An arginine sits in a loop of this target, offering a binder both a positive charge to pair with and a long side chain to lie against. The target is F9K07_17435, a putative NADH dehydrogenase/NAD(P)H nitroreductase from Pseudomonadota, and the binder is a nanobody. All structures and outcomes here are computed, and none has been measured.

Target sequence: MIDDVAQDALFRHARSHNGWLDREVSTEQIHALYELLKWGPTSVNCSPARFLFLRTPLARERLRPHLAAGNVEKAMSAPVVVVVGYDLAFYEKVPQLFPHRPQAGAAFEGPQNQAHAEQTAFRNGSLQGAYLMLAARALGLDCGPMSGFDAAGVDATFWPGTQVKTNFLCGLGHGDPQRLFARLPRLTFDEACAIQ

Starting nanobody: QVQLVESGGGLVQPGGSLRLSCAASGFTFSKSGMSWVRQAPGEGFEWVSSIWSDGSTEDGDSAKGRFTTSRDDAKNTLYLQMSNLQPEDTGVYYCATAPVFASKSGMGSWGQGTQVTVSS

Predicted starting complex, target first:
């Protein structure tokens, strides 16, 4: 079992950050991040998440027209913004990713299966997005997830010619502790859970 | 329990000024960012400004040049000084300890709001 220090880093002390210290995120850290998050479970190993790491100021500026006003400074000041997408054509990689049942992807093909494919891609892409944030915290990085953006604009800008849709944006770096909101309450066990 | 209580709203003529206050309790105010948001009649919420624990501010387009956000950590109070008010500034103004679209129910992470009406 991981110790209390590790649990604190991953959960108890982790925050959603709104501003960043002037420290870089290296290419080595970005690779290490993916090498951890890739082990997150997905249905039929479908792995629908797609990640763009916008590490240069020029790349991040392409987000600006699509951001809600309250997210502009948060995103533009981050050393990396991750565009977290989900690929509606994820099933094309099933023969590679699930080789003992390569035809399993057929259940997601065609217009009759589009709603099922989208639900599958979004659910499993969101699981991989959660693993991104846990992996970042495990590597000593901080996260600033954002949902306030024009998804159609981001998709057209960053996923042109693909079937990838944007799930959320995530600032990645070393968070400034003076740029935090108050910690919000959580539901009690009895409010969210039951044991049967 | 987080409690936020806005005050200082009222009726004012175009070009006028108001100072809004937000009394905060139930959390460590001095270590927390705070925001002002507003909702015009029949509209969604608009972010007005944020102020961080070091006193630095981030202003939305509606606030730049006209509104000043400040805080008094000794009194656990957030302020919005509004000047040169125009009819389009009419709405309910809320303070919040969290992103704009947290629940308003029970006055948890944001207050009940204070009405600002700008008309001749």
């Amino acid at each position: 079992m991981i110790d209390d220090v590790a649990q604190d880093a991953l959960f108890r002390h982790a925050r959603s950050h709104n501003g960043w210290l002037d420290r870089e995120v290296s290419t080595e850290q970005i690779h290490a991040l993916y090498e951890l998050l890739k082990w997150g479970p997905t249905s039929v190993n479908c792995s629908p998440a797609r990640f763009l790491f916008l590490r240069t100021p020029l790349a991040r500026e392409r987000l600006r027209p699509h951001l809600a006003a309250g997210n502009v400074e948060k995103a533009m000041s981050a050393p990396v913004v991750v565009v977290v997408g989900y690929d509606l054509a994820f099933y094309e990689k099933v023969p590679q990713l699930f080789p003992h049942r390569p035809q399993a992807g057929a259940a997601f093909e065609g217009p009759q299966n589009q709603a099922h494919a989208e639900q599958t891609a979004f659910r499993n892409g969101s699981l991989q997005g959660a693993y991104l944030m846990l992996a970042a915290r495990a590597l000593g990085l901080d996260c600033g997830p954002m949902s306030g953006f024009d998804a159609a604009g981001v998709d057209a800008t960053f996923w042109p010619g693909t079937q990838v849709k944007t799930n959320f944006l995530c600032g990645l770096g070393h968070g400034d502790p003076q740029r935090l909101f108050a910690r919000l309450p959580r539901l009690t066990f009895d409010e969210a859970c039951a044991i049967q | 329990q987080v409690q936020l209580v806005e005050s200082g709203g009222g009726l004012v003529q175009p070009g006028g000024s108001l100072r809004l206050s937000c009394a905060a309790s139930g959390f460590t105010f001095s270590k927390s960012g705070m925001s002002w948001v507003r909702q015009a009649p029949g509209e969604g919420f608009e972010w007005v400004s944020s102020i961080w624990s070091d006193g630095s501010t981030e202003d939305g387009d509606s606030a730049k040049g006209r509104f000043t956000t400040s805080r008094d950590d000794a009194k656990n109070t957030l302020y919005l000084q509004m000047s040169n008010l125009q009819p389009e500034d009419t709405g309910v103004y809320y303070c919040a300890t969290a992103p704009v679209f947290a629940s308003k129910s029970g006055m948890g992470s944001w207050g009940q709001g204070t009405q600002v009406t700008v008309s001749s």

Numbering runs sequentially along each chain, not by an antibody scheme. The arginine is the target's R179, and the binder's W52, D54 and S56 gather around it. Each mutant is built on the best design so far, the incumbent, and compared with it.

## K31H

The binder's K31, in CDR1, only grazes the target's L180. With K31H, predicted affinity is about the same, and the starting design stays. Histidine grazes L180 too, suggesting that this position contributes little. A new contact between the binder's F101 and the target's G148 brings no evident benefit.

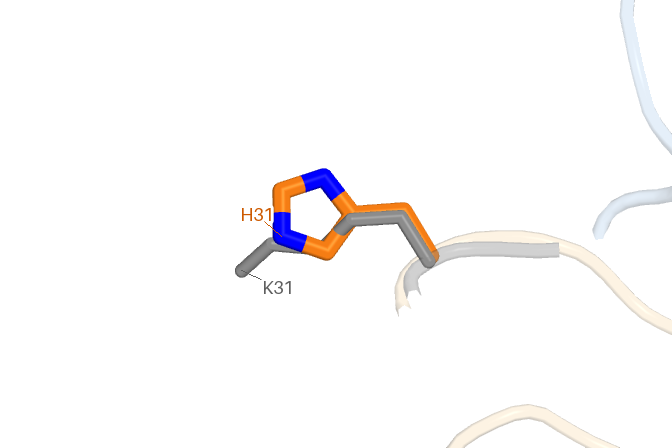
K31H, with no target residue near enough to draw; close-ups show old side chains in gray, new ones in orange and target residues in blue. In every panel, a dashed line is a polar contact in that particular model; the text counts only contacts that most of the models share.

## W52F

In CDR2, W52 lies against the target's N18, R179 and F181. The modelled interface of W52F is about as good as the incumbent's, so tryptophan stays. The smaller ring keeps those partners. The salt bridge to R179 passes from the binder's D54 to its E58, while its S53 gains a backbone hydrogen bond with the target's Q178 and D54 sits near the like-charged D176. Gains and losses may cancel.

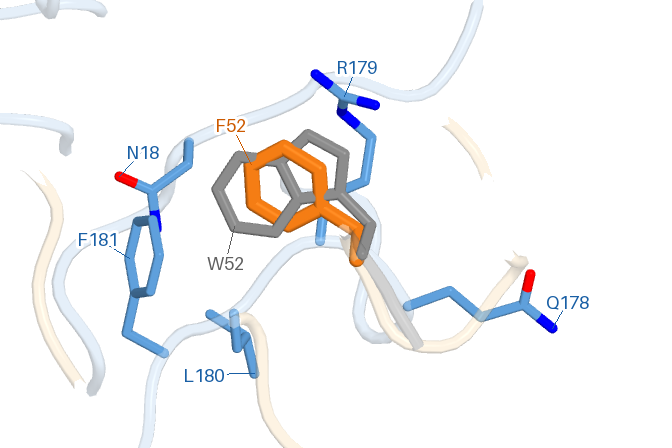
W52F with the target's N18 and Q178 through F181.

## T97N

T97, in CDR3, brushes the target's F181, A182 and L184. Predicted binding increases with T97N, which becomes the incumbent. Asparagine touches the same residues just as lightly, but the binder's S32 gains a hydrogen bond to the A182 backbone. The benefit may therefore be indirect, through the seating of CDR1.

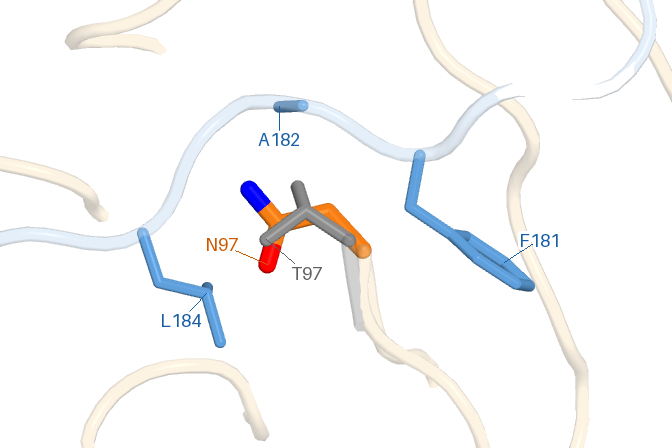
T97N with the target's F181, A182 and L184.

## S56F

The binder's S56 hydrogen-bonds to the target's R179. Introducing S56F severely compromises predicted affinity, and serine stays. The mutant has no reliable bound arrangement to inspect. Phenylalanine removes the hydroxyl and adds bulk, and either could unsettle R179.

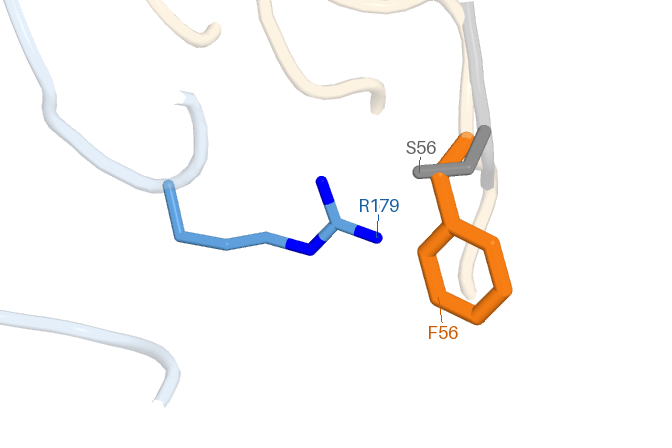
S56F laid onto the incumbent's pose, with the target's R179.

## S35G, W52I and N97Y

The binder's S35 grazes the target's F181, W52 rests on N18, R179 and F181, and N97 skims F181, A182 and L184. The triple mutant is predicted to form a far poorer interface and is dropped. Its placement on the target is uncertain. All three substitutions alter the surroundings of F181, but their effects cannot be separated.

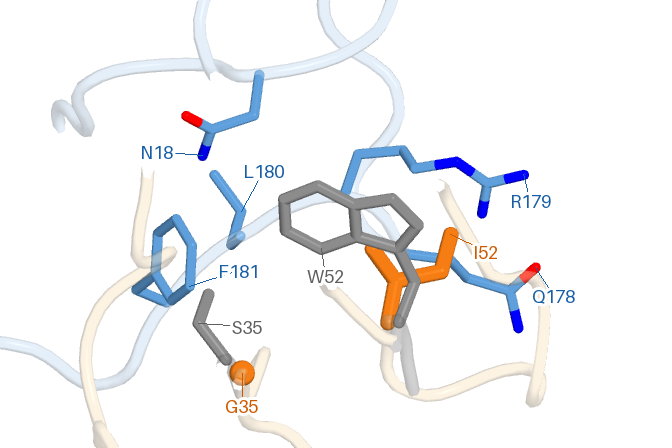
W52I and S35G laid onto the incumbent's pose, with the target's N18 and Q178 through F181.

## D54M

The binder's D54 forms a salt bridge with the target's R179. Predicted binding falls sharply with D54M, so aspartate stays. No dependable pose emerges. The lost charge is an obvious suspect, yet W52F gave up this bridge harmlessly when E58 took over. Aspartate's short, polar shape may matter too.

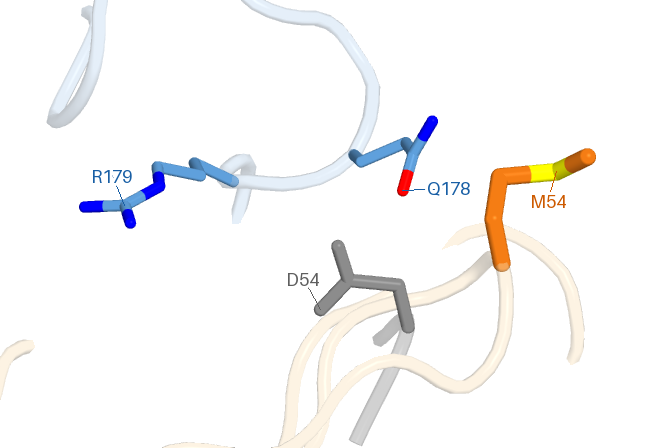
D54M with the target's Q178 and R179.

## D54F

D54F replaces the same partner of R179 with an aromatic ring. Expected affinity is far lower, and the incumbent stands. Again the complex cannot be modelled with confidence. Since both a flexible chain and a ring fare badly, this spot probably disfavors large hydrophobic groups.

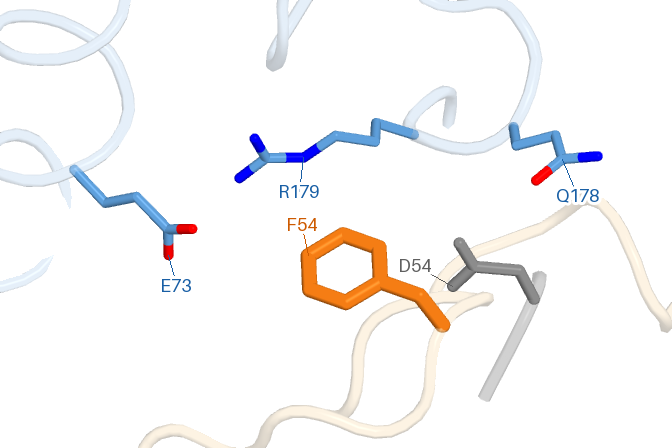
D54F with the target's E73, Q178 and R179.

## G33A

The binder's G33 makes a backbone-to-backbone hydrogen bond with the target's L180. G33A has a worse modelled interface and is set aside. That bond survives, alanine packs against F181, and the binder's N97 settles against A182. However, S32 loses its hydrogen bond to A182. Even a methyl group may be enough to shift this close-fitting loop.

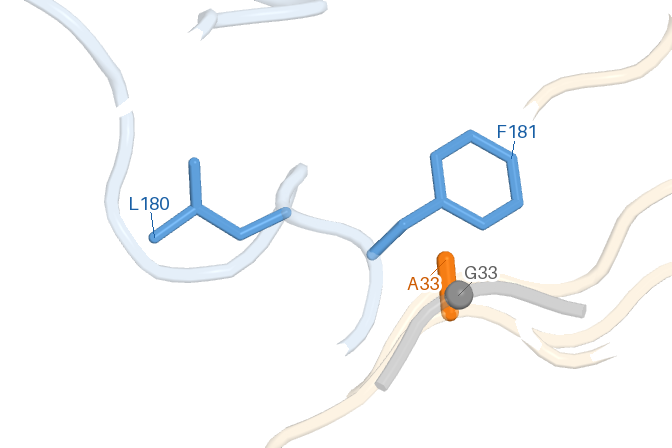
G33A with the target's L180 and F181.

## F101E

F101, in CDR3, makes only slight contact with the target's S147. With F101E, predicted binding rises, and this mutant takes over as incumbent. Glutamate hydrogen-bonds to the S147 side chain and to the backbone of S147 and G148. A carboxylate can accept bonds from hydroxyl and backbone NH groups, which likely suits this polar patch better than a ring does.

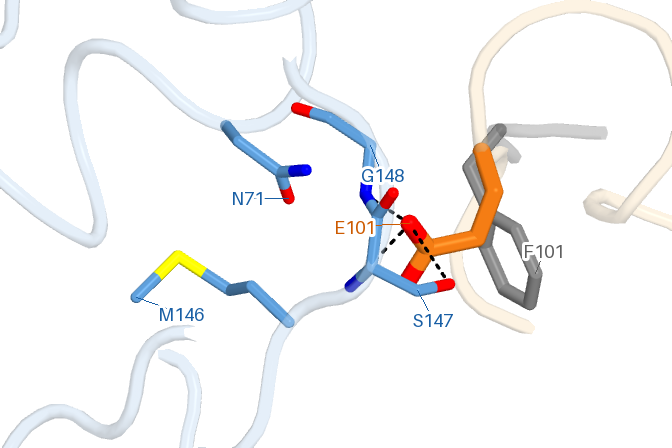
F101E with the target's N71, M146, S147 and G148.

## W52Y, A98F and E101L

The binder's W52 covers the target's N18, R179 and F181, A98 rests on L184, and E101 bonds to S147 and G148. Together, these substitutions greatly reduce predicted affinity and are not kept. Y52 and F98 retain their predecessors' partners, whereas L101 has no lasting contact. Losing the glutamate's hydrogen bonds is a plausible cause, though the other substitutions may contribute.

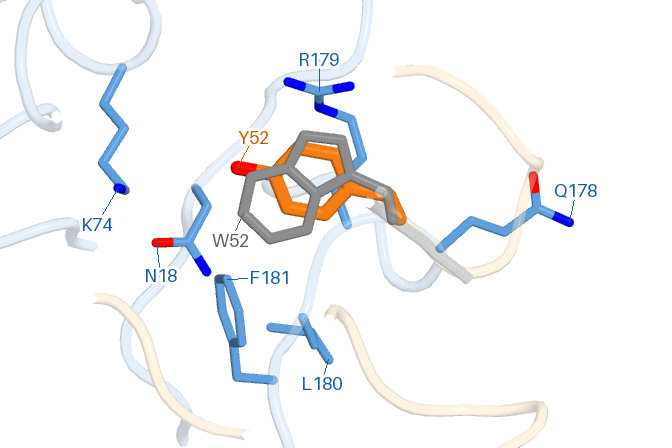
W52Y with the target's N18, K74 and Q178 through F181.

## S56R

S56R puts a long, positive side chain where serine hydrogen-bonds to the target's R179. The interface is predicted to be much worse than the incumbent's, so serine remains. No convincing pose is found. Repulsion from R179 is possible, but uncharged phenylalanine also fared badly, making excess size or the missing hydroxyl the simpler shared explanation.

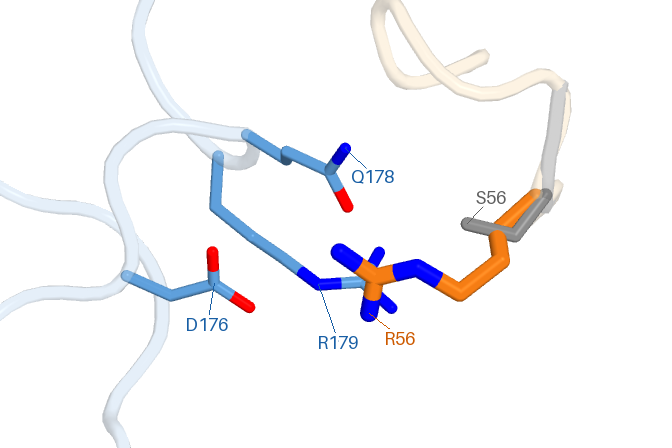
S56R laid onto the incumbent's pose, with the target's D176, Q178 and R179.

## S32F, W52F and E58D

The binder's S32 touches and hydrogen-bonds to the target's A182, W52 lies on N18, R179 and F181, and E58 presses against the like-charged E73. Predicted binding increases, and all three substitutions are carried forward.

F32 gives up the hydrogen bond but spreads across L180, F181 and A182. F52 keeps its partners, and D58 forms a salt bridge with R179 while remaining beside E73. The binder's S53 gains a backbone bond with the target's Q178, and D54 packs against Q178, close to D176. W52F alone was neutral earlier and caused a similar rearrangement, so the broader packing of F32 is an appealing explanation, though no mutant isolates it.

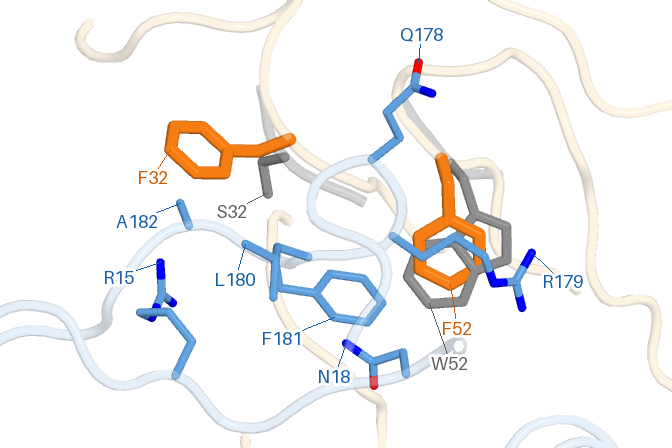
W52F and S32F with the target's R15, N18 and Q178 through A182.

## F32E, G33L and F52N

The binder's F32 covers the target's L180 through A182, G33 bonds to the L180 backbone, and F52 rests on N18, R179 and F181. This combination is expected to bind far more weakly and is discarded. It yields no trustworthy pose. Two rings become polar groups, and leucine occupies a position where even alanine was unfavorable, so several causes are plausible.

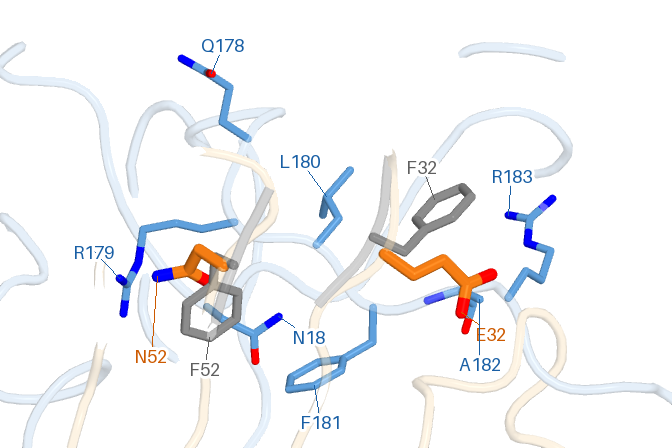
F52N and F32E laid onto the incumbent's pose, with the target's N18 and Q178 through R183.

## D58A, M107A and G108A

The binder's D58 pairs with the target's R179 and touches E73. In CDR3, M107 has no persistent target contact and G108 grazes L184. The mutant's modelled interface is far worse, and the incumbent holds. None of the alanines maintains contact with the target. The lost salt bridge probably outweighs any relief from E73 repulsion, although CDR3 may also change shape.

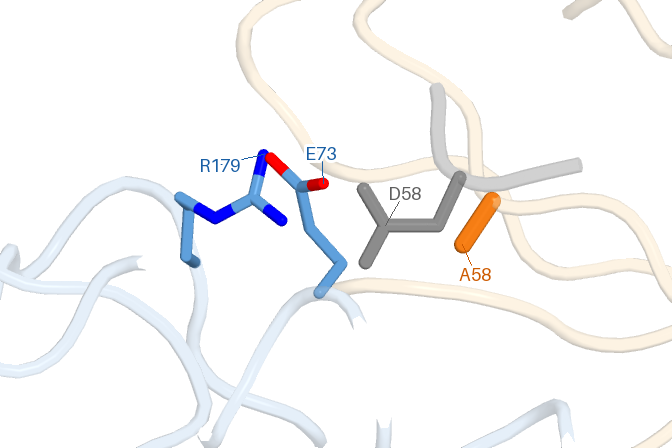
D58A with the target's E73 and R179.

## F32Y, G33S and S53A

The binder's F32 lies across the target's L180 through A182, G33 bonds to L180, and S53 hydrogen-bonds to the Q178 backbone. Predicted binding decreases, so the substitutions are not kept. Y32 preserves the packing, and S33 adds hydrogen bonds to the R179 and L180 backbone and touches F181. A53 keeps its backbone bond but lacks the hydroxyl's, and the binder's F52 loses contact with N18 and F181. As with G33A, a side chain at 33 may gain contacts at its neighbors' expense, though it is not isolated here.

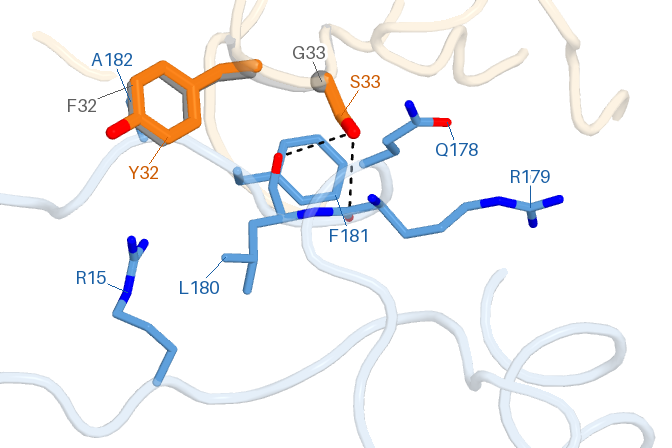
F32Y and G33S with the target's R15 and Q178 through A182.

## What this target wants

The best design carries S32F, W52F, E58D, T97N and F101E. It is predicted to bind far better than the start, with a confidently modelled interface.

Final nanobody: QVQLVESGGGLVQPGGSLRLSCAASGFTFSKFGMSWVRQAPGEGFEWVSSIFSDGSTDDGDSAKGRFTTSRDDAKNTLYLQMSNLQPEDTGVYYCANAPVEASKSGMGSWGQGTQVTVSS

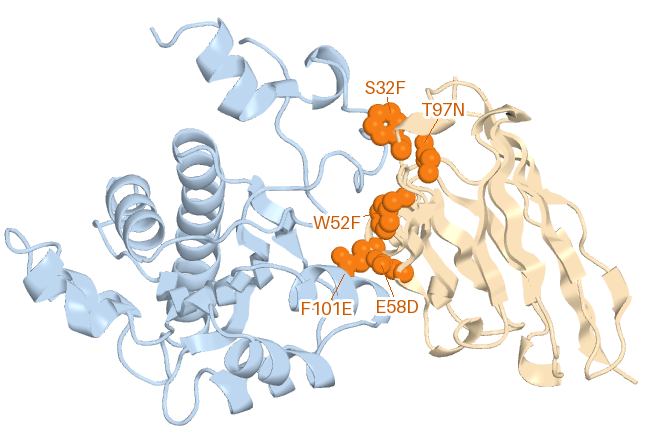
The final complex, with the target in pale blue, the binder in pale orange and side chains that differ from the start as orange spheres.

The predictions favor a binder that fits closely along the target's loop from Q178 to L184. That means aromatic rings at binder positions 32 and 52, and glycine at 33, where the backbone meets L180. Around the target's R179 and Q178, they favor short polar side chains: serine at 53 and 56, and aspartate at 54 and 58, the latter supplying the final salt bridge.

In CDR3, asparagine is preferred to threonine at 97, while A98 and P99 rest on the target's L184 and F181. Glutamate suits 101, where it ends up hydrogen-bonding to the target's N71 and G148. The framework's W47 lies on the target's A69 and G70 in both the starting and final designs.

The predictions argue against bulk at 54 and 56, a side chain at 33, and hydrophobic residues at 101. Removing the acid at 58 also looks risky, although that substitution was only tried alongside others.